The target is the translation initiation factor 3 N-terminal domain-containing protein from Trichoplax.

Target sequence: MTVLLIDENGVNLGQKEKSHALSIAESKGFKLVEVSPQAKPFPVCRLISGKQLYLDKNKRKERSKIEIMEKEYRIKHNISQHDLRYRINQIDKYLDRNYRIKLVILYKFNYEKAAALIHSMHEALLESNPTRKIHMSKPEAKGENVIYCYFKLLQD

Starting minibinder sequence: SIREEIKEMKASLIKIGVSLYNNRVDAKKIYKATGDEEVKKAIDAYTADLKIVKAMLEALEELLQ

A model of the two together, with the target as the first chain:
């Protein structure tokens, strides 16, 4: 499928295969957004930064076709160090594949220990590859026994 | 029920406690990077607030016994 690609600065990059346009977007850390699906002779797509994506609130429904790959990890707050290292290694690999990670910590009483676990996992993932930046959403409590957050790579 | 109301109060307090904890983690990172003593004062205030939340949660848990 061929699209007309407009870069983040409004420069027309010409016609591209959609898969190639996606590769260009990923290499620059931008999102590919179809801004004129009915345009002739080809649909028009644009590269958009995260800041611009926020400012274009009305376009979010039209971009819902961009899949977000997500893996969920449910971990008890008292997980052994060995099992925790294994989970961190799994999360590390999926983050490098551009998955969003949903981390769900189960605890009984000590929510501070559960929150501390989330922050320590974020630090461990940052230390495993210091050149990447990992966004952590604000850890949030759900009910009396769950704290959850999301991790994803920040693209430069 | 009264028991369900107490559990809802606990859940709300836990949300507040988690928010305070997260803010203190962020403040600790800023303090480590800058040495800013105003940030240190914020860390101490978060710590004091967390102790209050803990005491309130312990009191609510005692009501459930």
């Amino acid at each position: 499928m061929t699209v007309l690609l407009i870069d983040e600065n409004g420069v027309n990059l010409g016609q591209k295969e959609k898969s190639h346009a996606l590769s260009i977007a990923e290499s620059k850390g931008f999102k590919l957004v179809e801004v004129s699906p009915q345009a002739k002779p080809f649909p028009v797509c644009r590269l958009i930064s995260g800041k611009q994506l926020y400012l274009d609130k009305n376009k979010r429904k039209e971009r819902s076709k961009i899949e977000i790959m997500e893996k969920e990890y449910r971990i008890k707050h008292n997980i052994s160090q060995h099992d925790l290292r294994y989970r961190i290694n799994q999360i590390d690999k999926y983050l490098d594949r551009n998955y969003r990670i949903k981390l769900v910590i189960l605890y009984k009483f000590n929510y501070e220990k559960a929150a501390a676990l989330i922050h320590s996992m974020h630090e461990a993932l940052l230390e495993s590859n210091p050149t990447r930046k990992i966004h952590m959403s604000k850890p949030e409590a759900k009910g009396e026994n769950v704290i959850y957050c999301y991790f994803k790579l920040l693209q430069d | 029920s009264i028991r369900e109301e107490i559990k809802e109060m606990k859940a709300s307090l836990i949300k507040i406690g988690v928010s305070l904890y997260n803010n203190r983690v962020d403040a600790k990172k800023i303090y480590k990077a800058t040495g800013d003593e105003e940030v240190k004062k914020a860390i101490d205030a978060y710590t004091a607030d967390l102790k209050i939340v803990k005491a309130m949660l312990e009191a609510l848990e005692e009501l459930l016994q």

All structures and effects described here come from computation, and none has been measured by experiment.

## Variant 1: K7R/K15R/G17S

These substitutions lie in the binder's first helix. K7 rests against the target's E144, while K15 and G17 only graze its A141 and Y111, respectively. (Throughout, residues numbered above 100 are the target's and the rest are the binder's.)

K7R/K15R/G17S is predicted to weaken binding greatly. The variant cannot be placed reliably on the target, so there are no new contacts to explain why. The starting design remains the baseline.

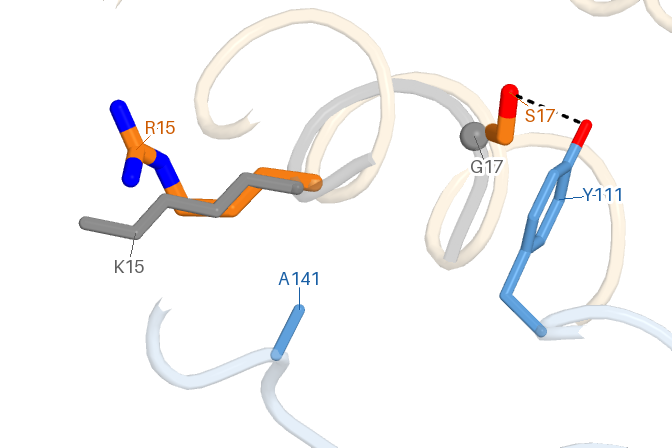
G17S and K15R near the target's Y111 and A141, with old side chains in gray, new ones in orange and target residues in blue. These views use one predicted model apiece and draw its polar contacts as dashes; the discussion ignores those that don't recur across predictions.

## Variant 2: Y21P/N22Q/K29R

Further along helix 1, Y21 lies across the target's E112, A115, A116 and H119. N22 hydrogen-bonds to H119 and to the backbone of P139, and K29 brushes E123.

Here's the takeaway for Y21P/N22Q/K29R: predicted binding deteriorates sharply. No dependable bound structure emerges. Proline is a plausible cause, since it removes a broad contact surface and a helical backbone hydrogen bond, but it is not tested alone.

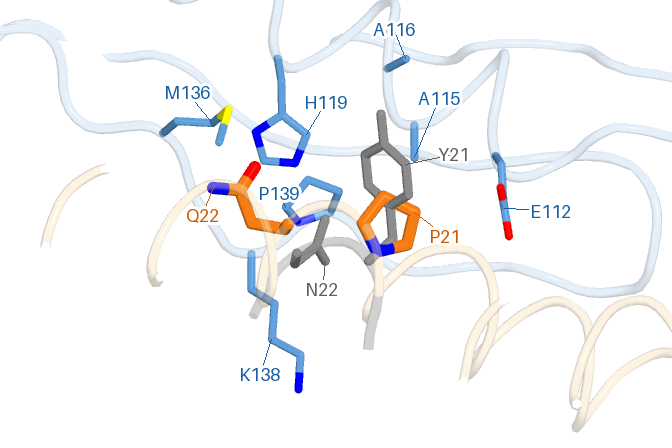
N22Q and Y21P, laid onto the earlier design's pose, with the target's E112, A115, A116, H119 and P139.

## Variant 3: A11V/V25Y/K54R

In helix 1, A11 touches the target's G143 and V25 touches H119. K54, in helix 2, has no lasting partner.

Incorporating A11V/V25Y/K54R is expected to boost affinity. V11 reaches E144 as well as G143, Y25 adds packing and a hydrogen bond with E123, and R54 forms a salt bridge with E112. K10 stops packing against E144 but keeps its salt bridge there. Each new side chain engages a target glutamate, so any of them could contribute. This variant becomes the baseline.

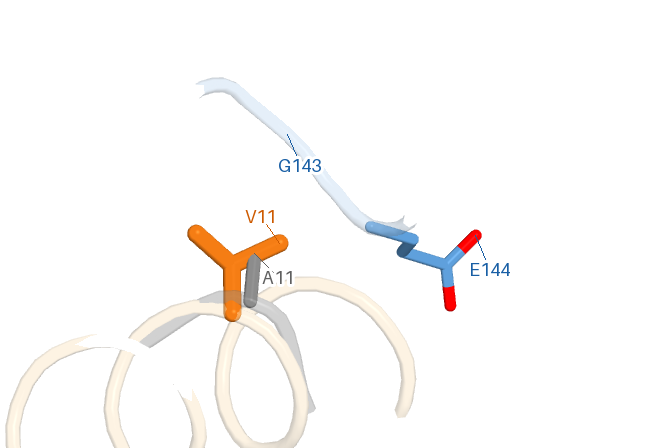
A11V beside the target's G143 and E144.

## Variant 4: K10W/L50F/R54S

K10 and R54 form salt bridges with the target's E144 and E112, respectively. L50, in helix 2, skims Y111 and E112.

Once K10W/L50F/R54S is in the sequence, predicted affinity is much lower. W10 lies against F109, F50 against Y111 and E112, and S54 hardly reaches Y111. K7 takes up a salt bridge with E144, while I14 shifts from E144 to A141. The added aromatic packing apparently cannot make up for the two original charge pairs.

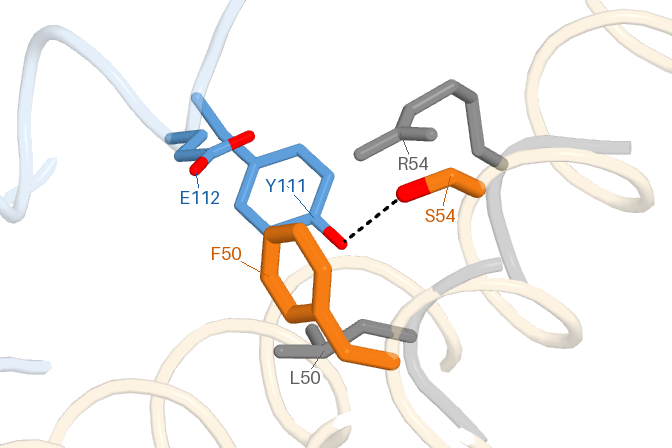
L50F and R54S with the target's Y111 and E112.

## Variant 5: V11A/I14F/Y25F

V11 contacts the target's G143 and E144, and I14 sits between Y111 and E144. Y25 leans on H119 and E123, hydrogen-bonding to the latter.

V11A/I14F/Y25F weakens predicted binding substantially, and the model finds no convincing placement. Alanine at 11 is already accommodated in the starting design, so suspicion falls more on the bulky ring at 14 or the missing hydroxyl at 25.

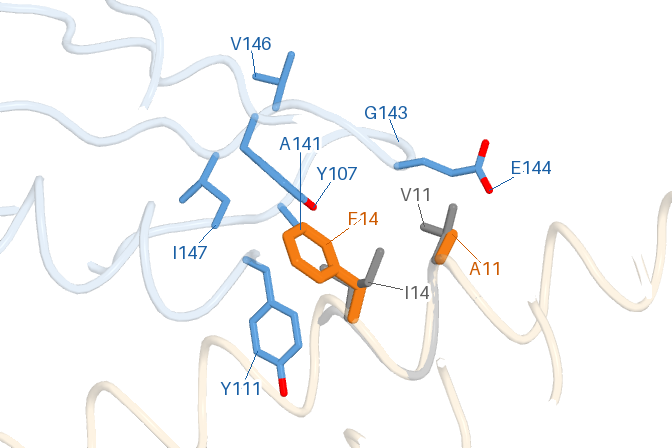
I14F and V11A, laid onto the earlier design's pose, near the target's Y111, G143 and E144.

## Variant 6: Y25R

This substitution replaces only the tyrosine that contacts H119 and E123 on the target's helix.

The takeaway for Y25R is that computed binding deteriorates severely. R25 still touches H119 and forms a salt bridge with E123. Elsewhere, V18 loses Y111 and I14 picks up A141, which may mean that helix 1 sits differently. The local contacts do not explain so large a loss, and they show that a new salt bridge is no guarantee of a better design.

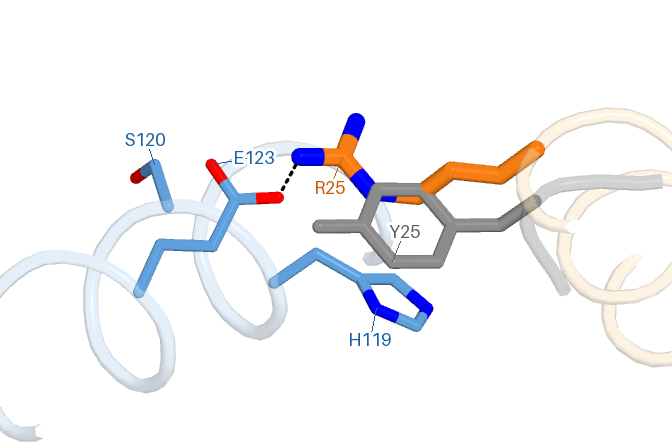
Y25R with the target's H119, S120 and E123.

## Variant 7: I14M

I14 fits between the target's Y111 and the loop residue E144.

Incorporating I14M is predicted to reduce affinity drastically. Even this conservative exchange leaves the binder without a trustworthy pose. Methionine is hydrophobic too, but longer, unbranched and more flexible, so the site probably depends on the particular shape of isoleucine.

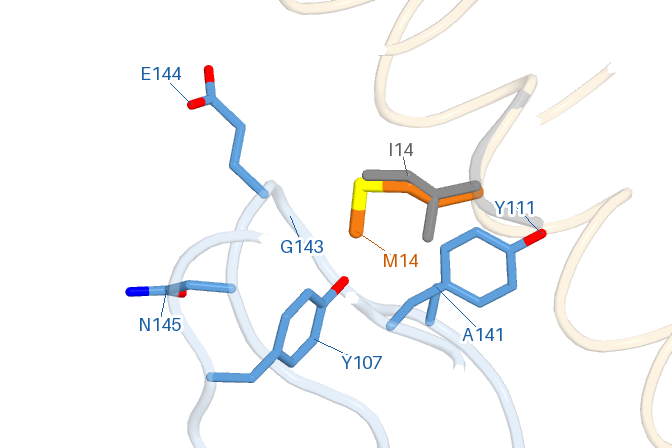
I14M among the target's Y107, Y111, A141, G143 and E144.

## Variant 8: E61K

E61, near the end of helix 2, makes no consistent contact with the target.

With E61K in the sequence, expected affinity is essentially unchanged. K61 reaches F109, K10 regains its packing against E144, and K29 pairs with E123. These additions bring no clear benefit, perhaps because they lie at the rim of the interface. The baseline keeps E61.

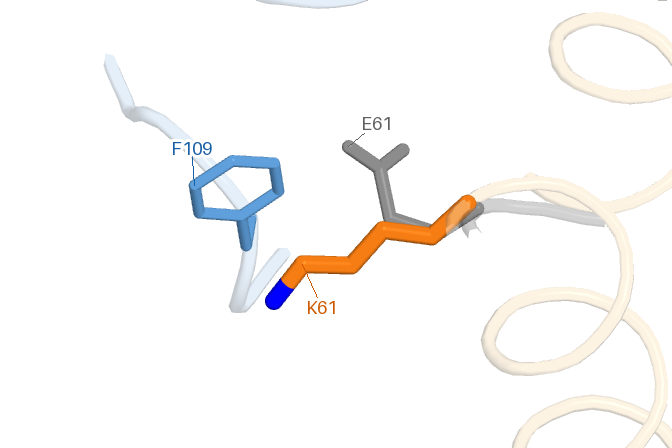
E61K next to the target's F109.

## Variant 9: K7A/K10L/E61P

In the baseline, K7 only brushes the target's E144, K10 forms a salt bridge with it, and E61 has no regular partner.

K7A/K10L/E61P greatly weakens binding in the model, which cannot settle on a bound arrangement. Removing both positive charges near E144 is one likely cause. The proline could also disturb the end of helix 2.

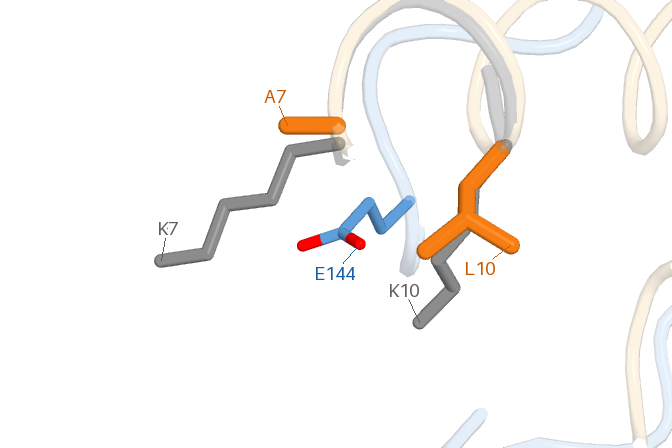
K10L and K7A, laid onto the earlier design's pose, beside the target's E144.

## Variant 10: K7H

Here the lysine at 7, with its marginal contact to the target's E144, is replaced on its own.

Here's the takeaway for K7H: predicted binding improves. H7 both hydrogen-bonds to E144 and packs against it, and K10 again packs there too. A shorter, less flexible hydrogen-bond donor may meet this glutamate more consistently than lysine does. K7H joins the baseline.

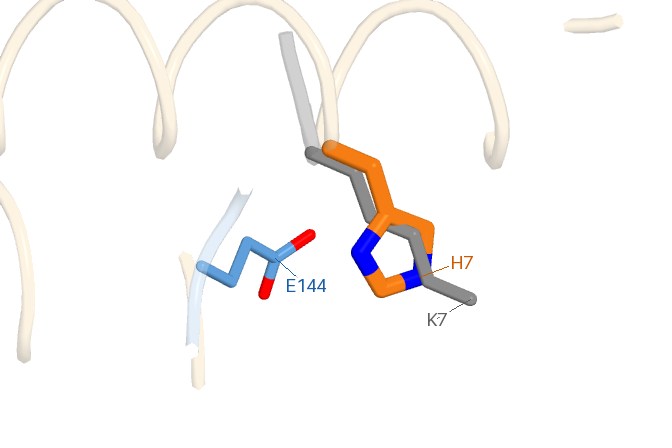
K7H beside the target's E144.

## Variant 11: H7R/V18W/Y21L

H7 hydrogen-bonds to the target's E144. V18 nestles among Y111, P139 and I147, and Y21 covers E112, A115, A116 and H119.

Incorporating H7R/V18W/Y21L is expected to reduce affinity steeply. No reliable complex is obtained. Tryptophan may be too large for the hydrophobic space that valine fills, and H7R gives up a histidine just shown to help, but the three effects cannot be separated.

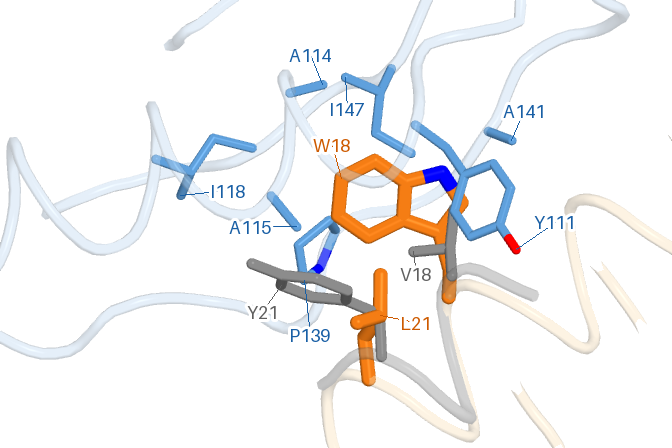
V18W and Y21L with the target's Y111, A115, P139 and I147.

## Variant 12: Y25E

In the current baseline, Y25 rests on the target's H119 and hydrogen-bonds to E123.

Once Y25E is in place, predicted affinity stays about the same. E25 keeps the H119 contact and loses the hydrogen bond, which suggests that this bond is dispensable. Charge pairing would favor arginine over glutamate near E123, so it cannot account for the results at this position. The baseline retains Y25.

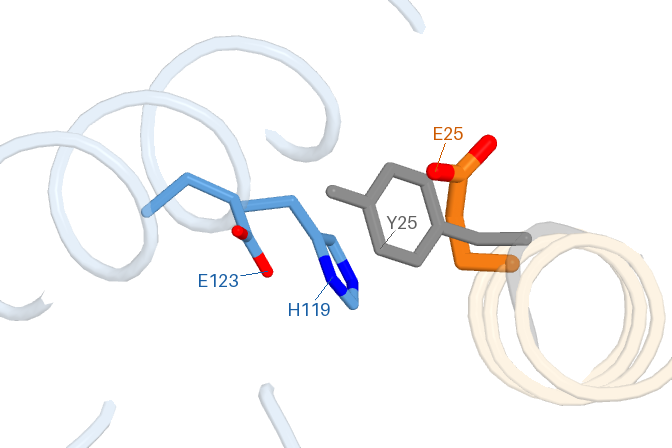
Y25E with the target's H119 and E123.

## Variant 13: Y21Q

The ring of Y21 spans E112, A115, A116 and H119 on the face of the target's helix.

Y21Q is predicted to weaken binding greatly. Q21 hydrogen-bonds to the backbone of E112 and packs against that residue, but loses the other three. The alanines offer a nonpolar surface, and a polar amide is probably a poor replacement for a hydrophobic group over it.

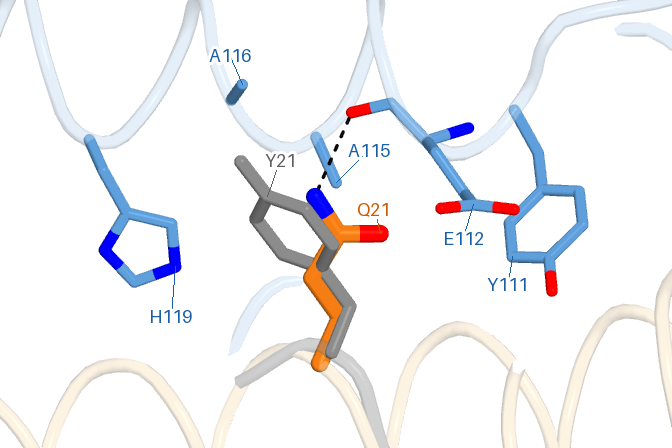
Y21Q with the target's Y111, E112, A115, A116 and H119.

## Variant 14: Y21F/Y25R/E61N

Y21 covers the same patch of target helix, Y25 contacts H119 and E123, and E61 just grazes F109.

The takeaway for Y21F/Y25R/E61N is that modelled binding deteriorates. F21 preserves all of the tyrosine's packing partners, and N61 stays marginal. R25 hydrogen-bonds to H119 and forms a salt bridge with E123. The contacts reveal no obvious defect, although Y25R is a reasonable suspect given its earlier result alone.

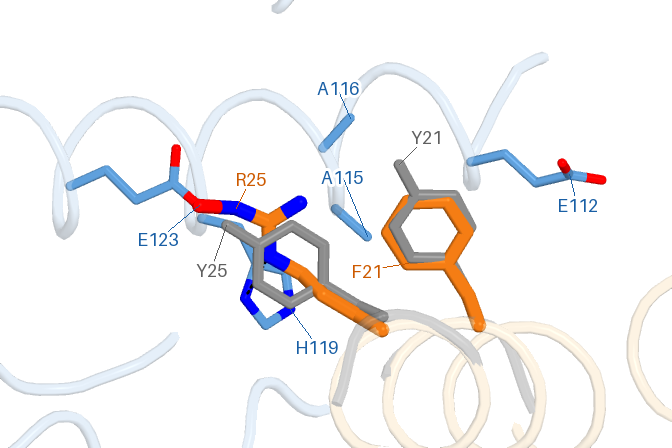
Y21F and Y25R with the target's E112, A115, A116, H119 and E123.

## Variant 15: Y21F/R54K/L57A

The exchange at 21, over the target's helix, now comes with two in the binder's helix 2. There R54 pairs with the target's E112 and L57 leans on Y111.

Incorporating Y21F/R54K/L57A reduces computed affinity sharply. F21 again keeps its partners, but K54 loses the salt bridge and A57 no longer holds any steady contact. The loss probably comes from helix 2 letting go of Y111 and E112.

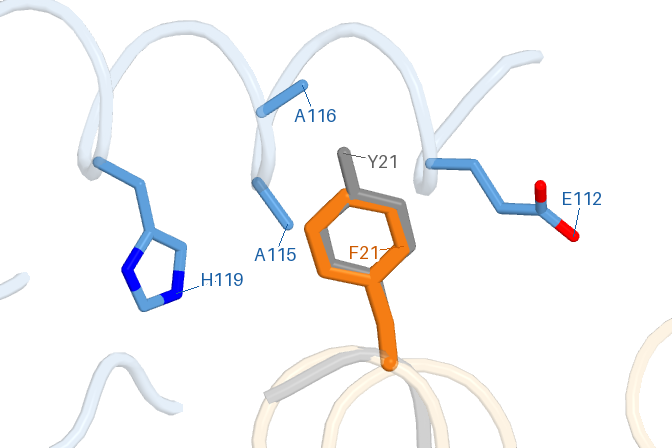
Y21F with the target's E112, A115, A116 and H119.

## Variant 16: I14T/N22H/L57I

I14 and L57 both contact the target's Y111, and I14 also touches E144. N22 hydrogen-bonds to H119 and the backbone of P139.

Once I14T/N22H/L57I is in the sequence, expected affinity is far lower. T14 and I57 still touch Y111, but T14 loses E144. H22 keeps the bond to H119 and packs against K138 and P139, without the backbone bond. S19 gains a hydrogen bond to K138, and Y25 gains packing with E123 and M136. A smaller, more polar residue at the sensitive position 14 may outweigh these additions.

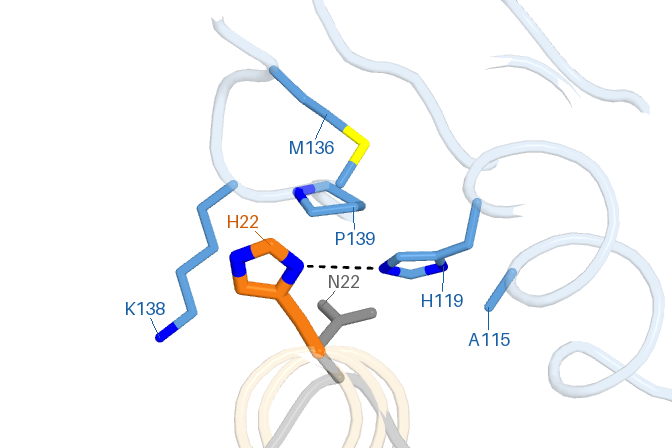
N22H with the target's H119, M136, K138 and P139.

## Variant 17: V11R/Y21L/D26Y

V11 touches the target's G143, and Y21 spans E112, A115, A116 and H119. D26, in helix 1, has no steady partner.

V11R/Y21L/D26Y is predicted to improve binding. R11 adds packing and a salt bridge with E144, L21 settles against Y111, E112 and A115, and Y26 reaches M136 on a target strand. Y25 gains packing with H122 and E123 and a hydrogen bond to H122, while N22 loses its bond to the P139 backbone.

The gain may come from fuller engagement at both ends of the interface, though no substitution is isolated. Since leucine is accommodated at 21 here, H7R or V18W becomes the likelier problem in variant 11. All three substitutions enter the baseline.

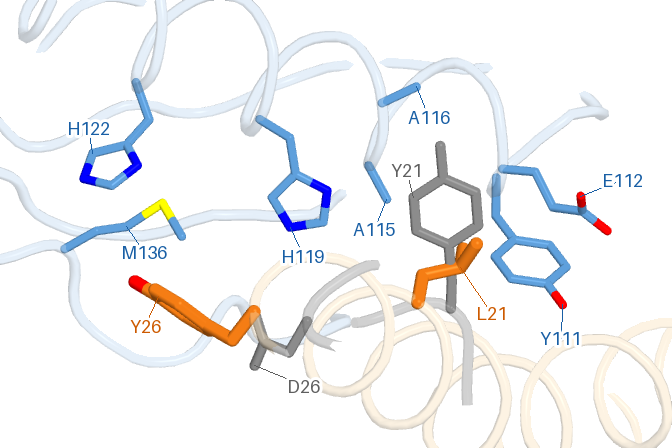
Y21L and D26Y with the target's Y111, E112, A115, H119, H122 and M136.

## The resulting design

Variant 17 is the best design overall, carrying K7H/A11R/Y21L/V25Y/D26Y/K54R relative to the start. It is predicted to bind far better than the starting design, and its interface is modelled with confidence.

Final sequence: SIREEIHEMKRSLIKIGVSLLNNRYYAKKIYKATGDEEVKKAIDAYTADLKIVRAMLEALEELLQ

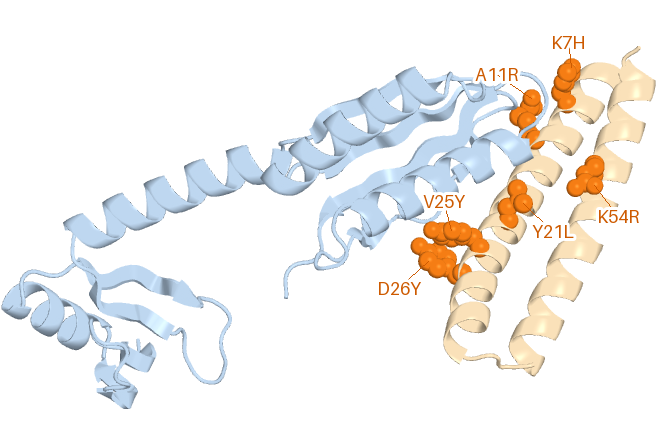
The whole final complex, with the target in pale blue, the binder in pale orange and side chains that differ from the start as orange spheres.

## What this target wants from a binder

The predictions favor a hydrophobic center around the target's Y111, built from binder residues I14, V18, L21 and L57. Position 14 does best with isoleucine, and even methionine is costly. Position 21 suits a hydrophobic side chain, which need not be aromatic.

Around this center, they favor hydrogen-bond donors and positive charges facing the target's glutamates: H7, K10 and R11 at E144, and R54 at E112. Of these, only H7 has its benefit shown by a single substitution. At the other end, N22 hydrogen-bonds to H119, Y25 contacts H119, H122, E123 and M136, Y26 also covers M136, and K29 pairs with E123.

The clearest things to avoid are methionine at 14, glutamine at 21 and arginine at 25, each predicted to be harmful alone. Combined variants also argue against helical prolines, large rings at 14 or 18, and stripping away the partners of E144, E112 or Y111. Extra contacts, even salt bridges, do not by themselves raise predicted affinity.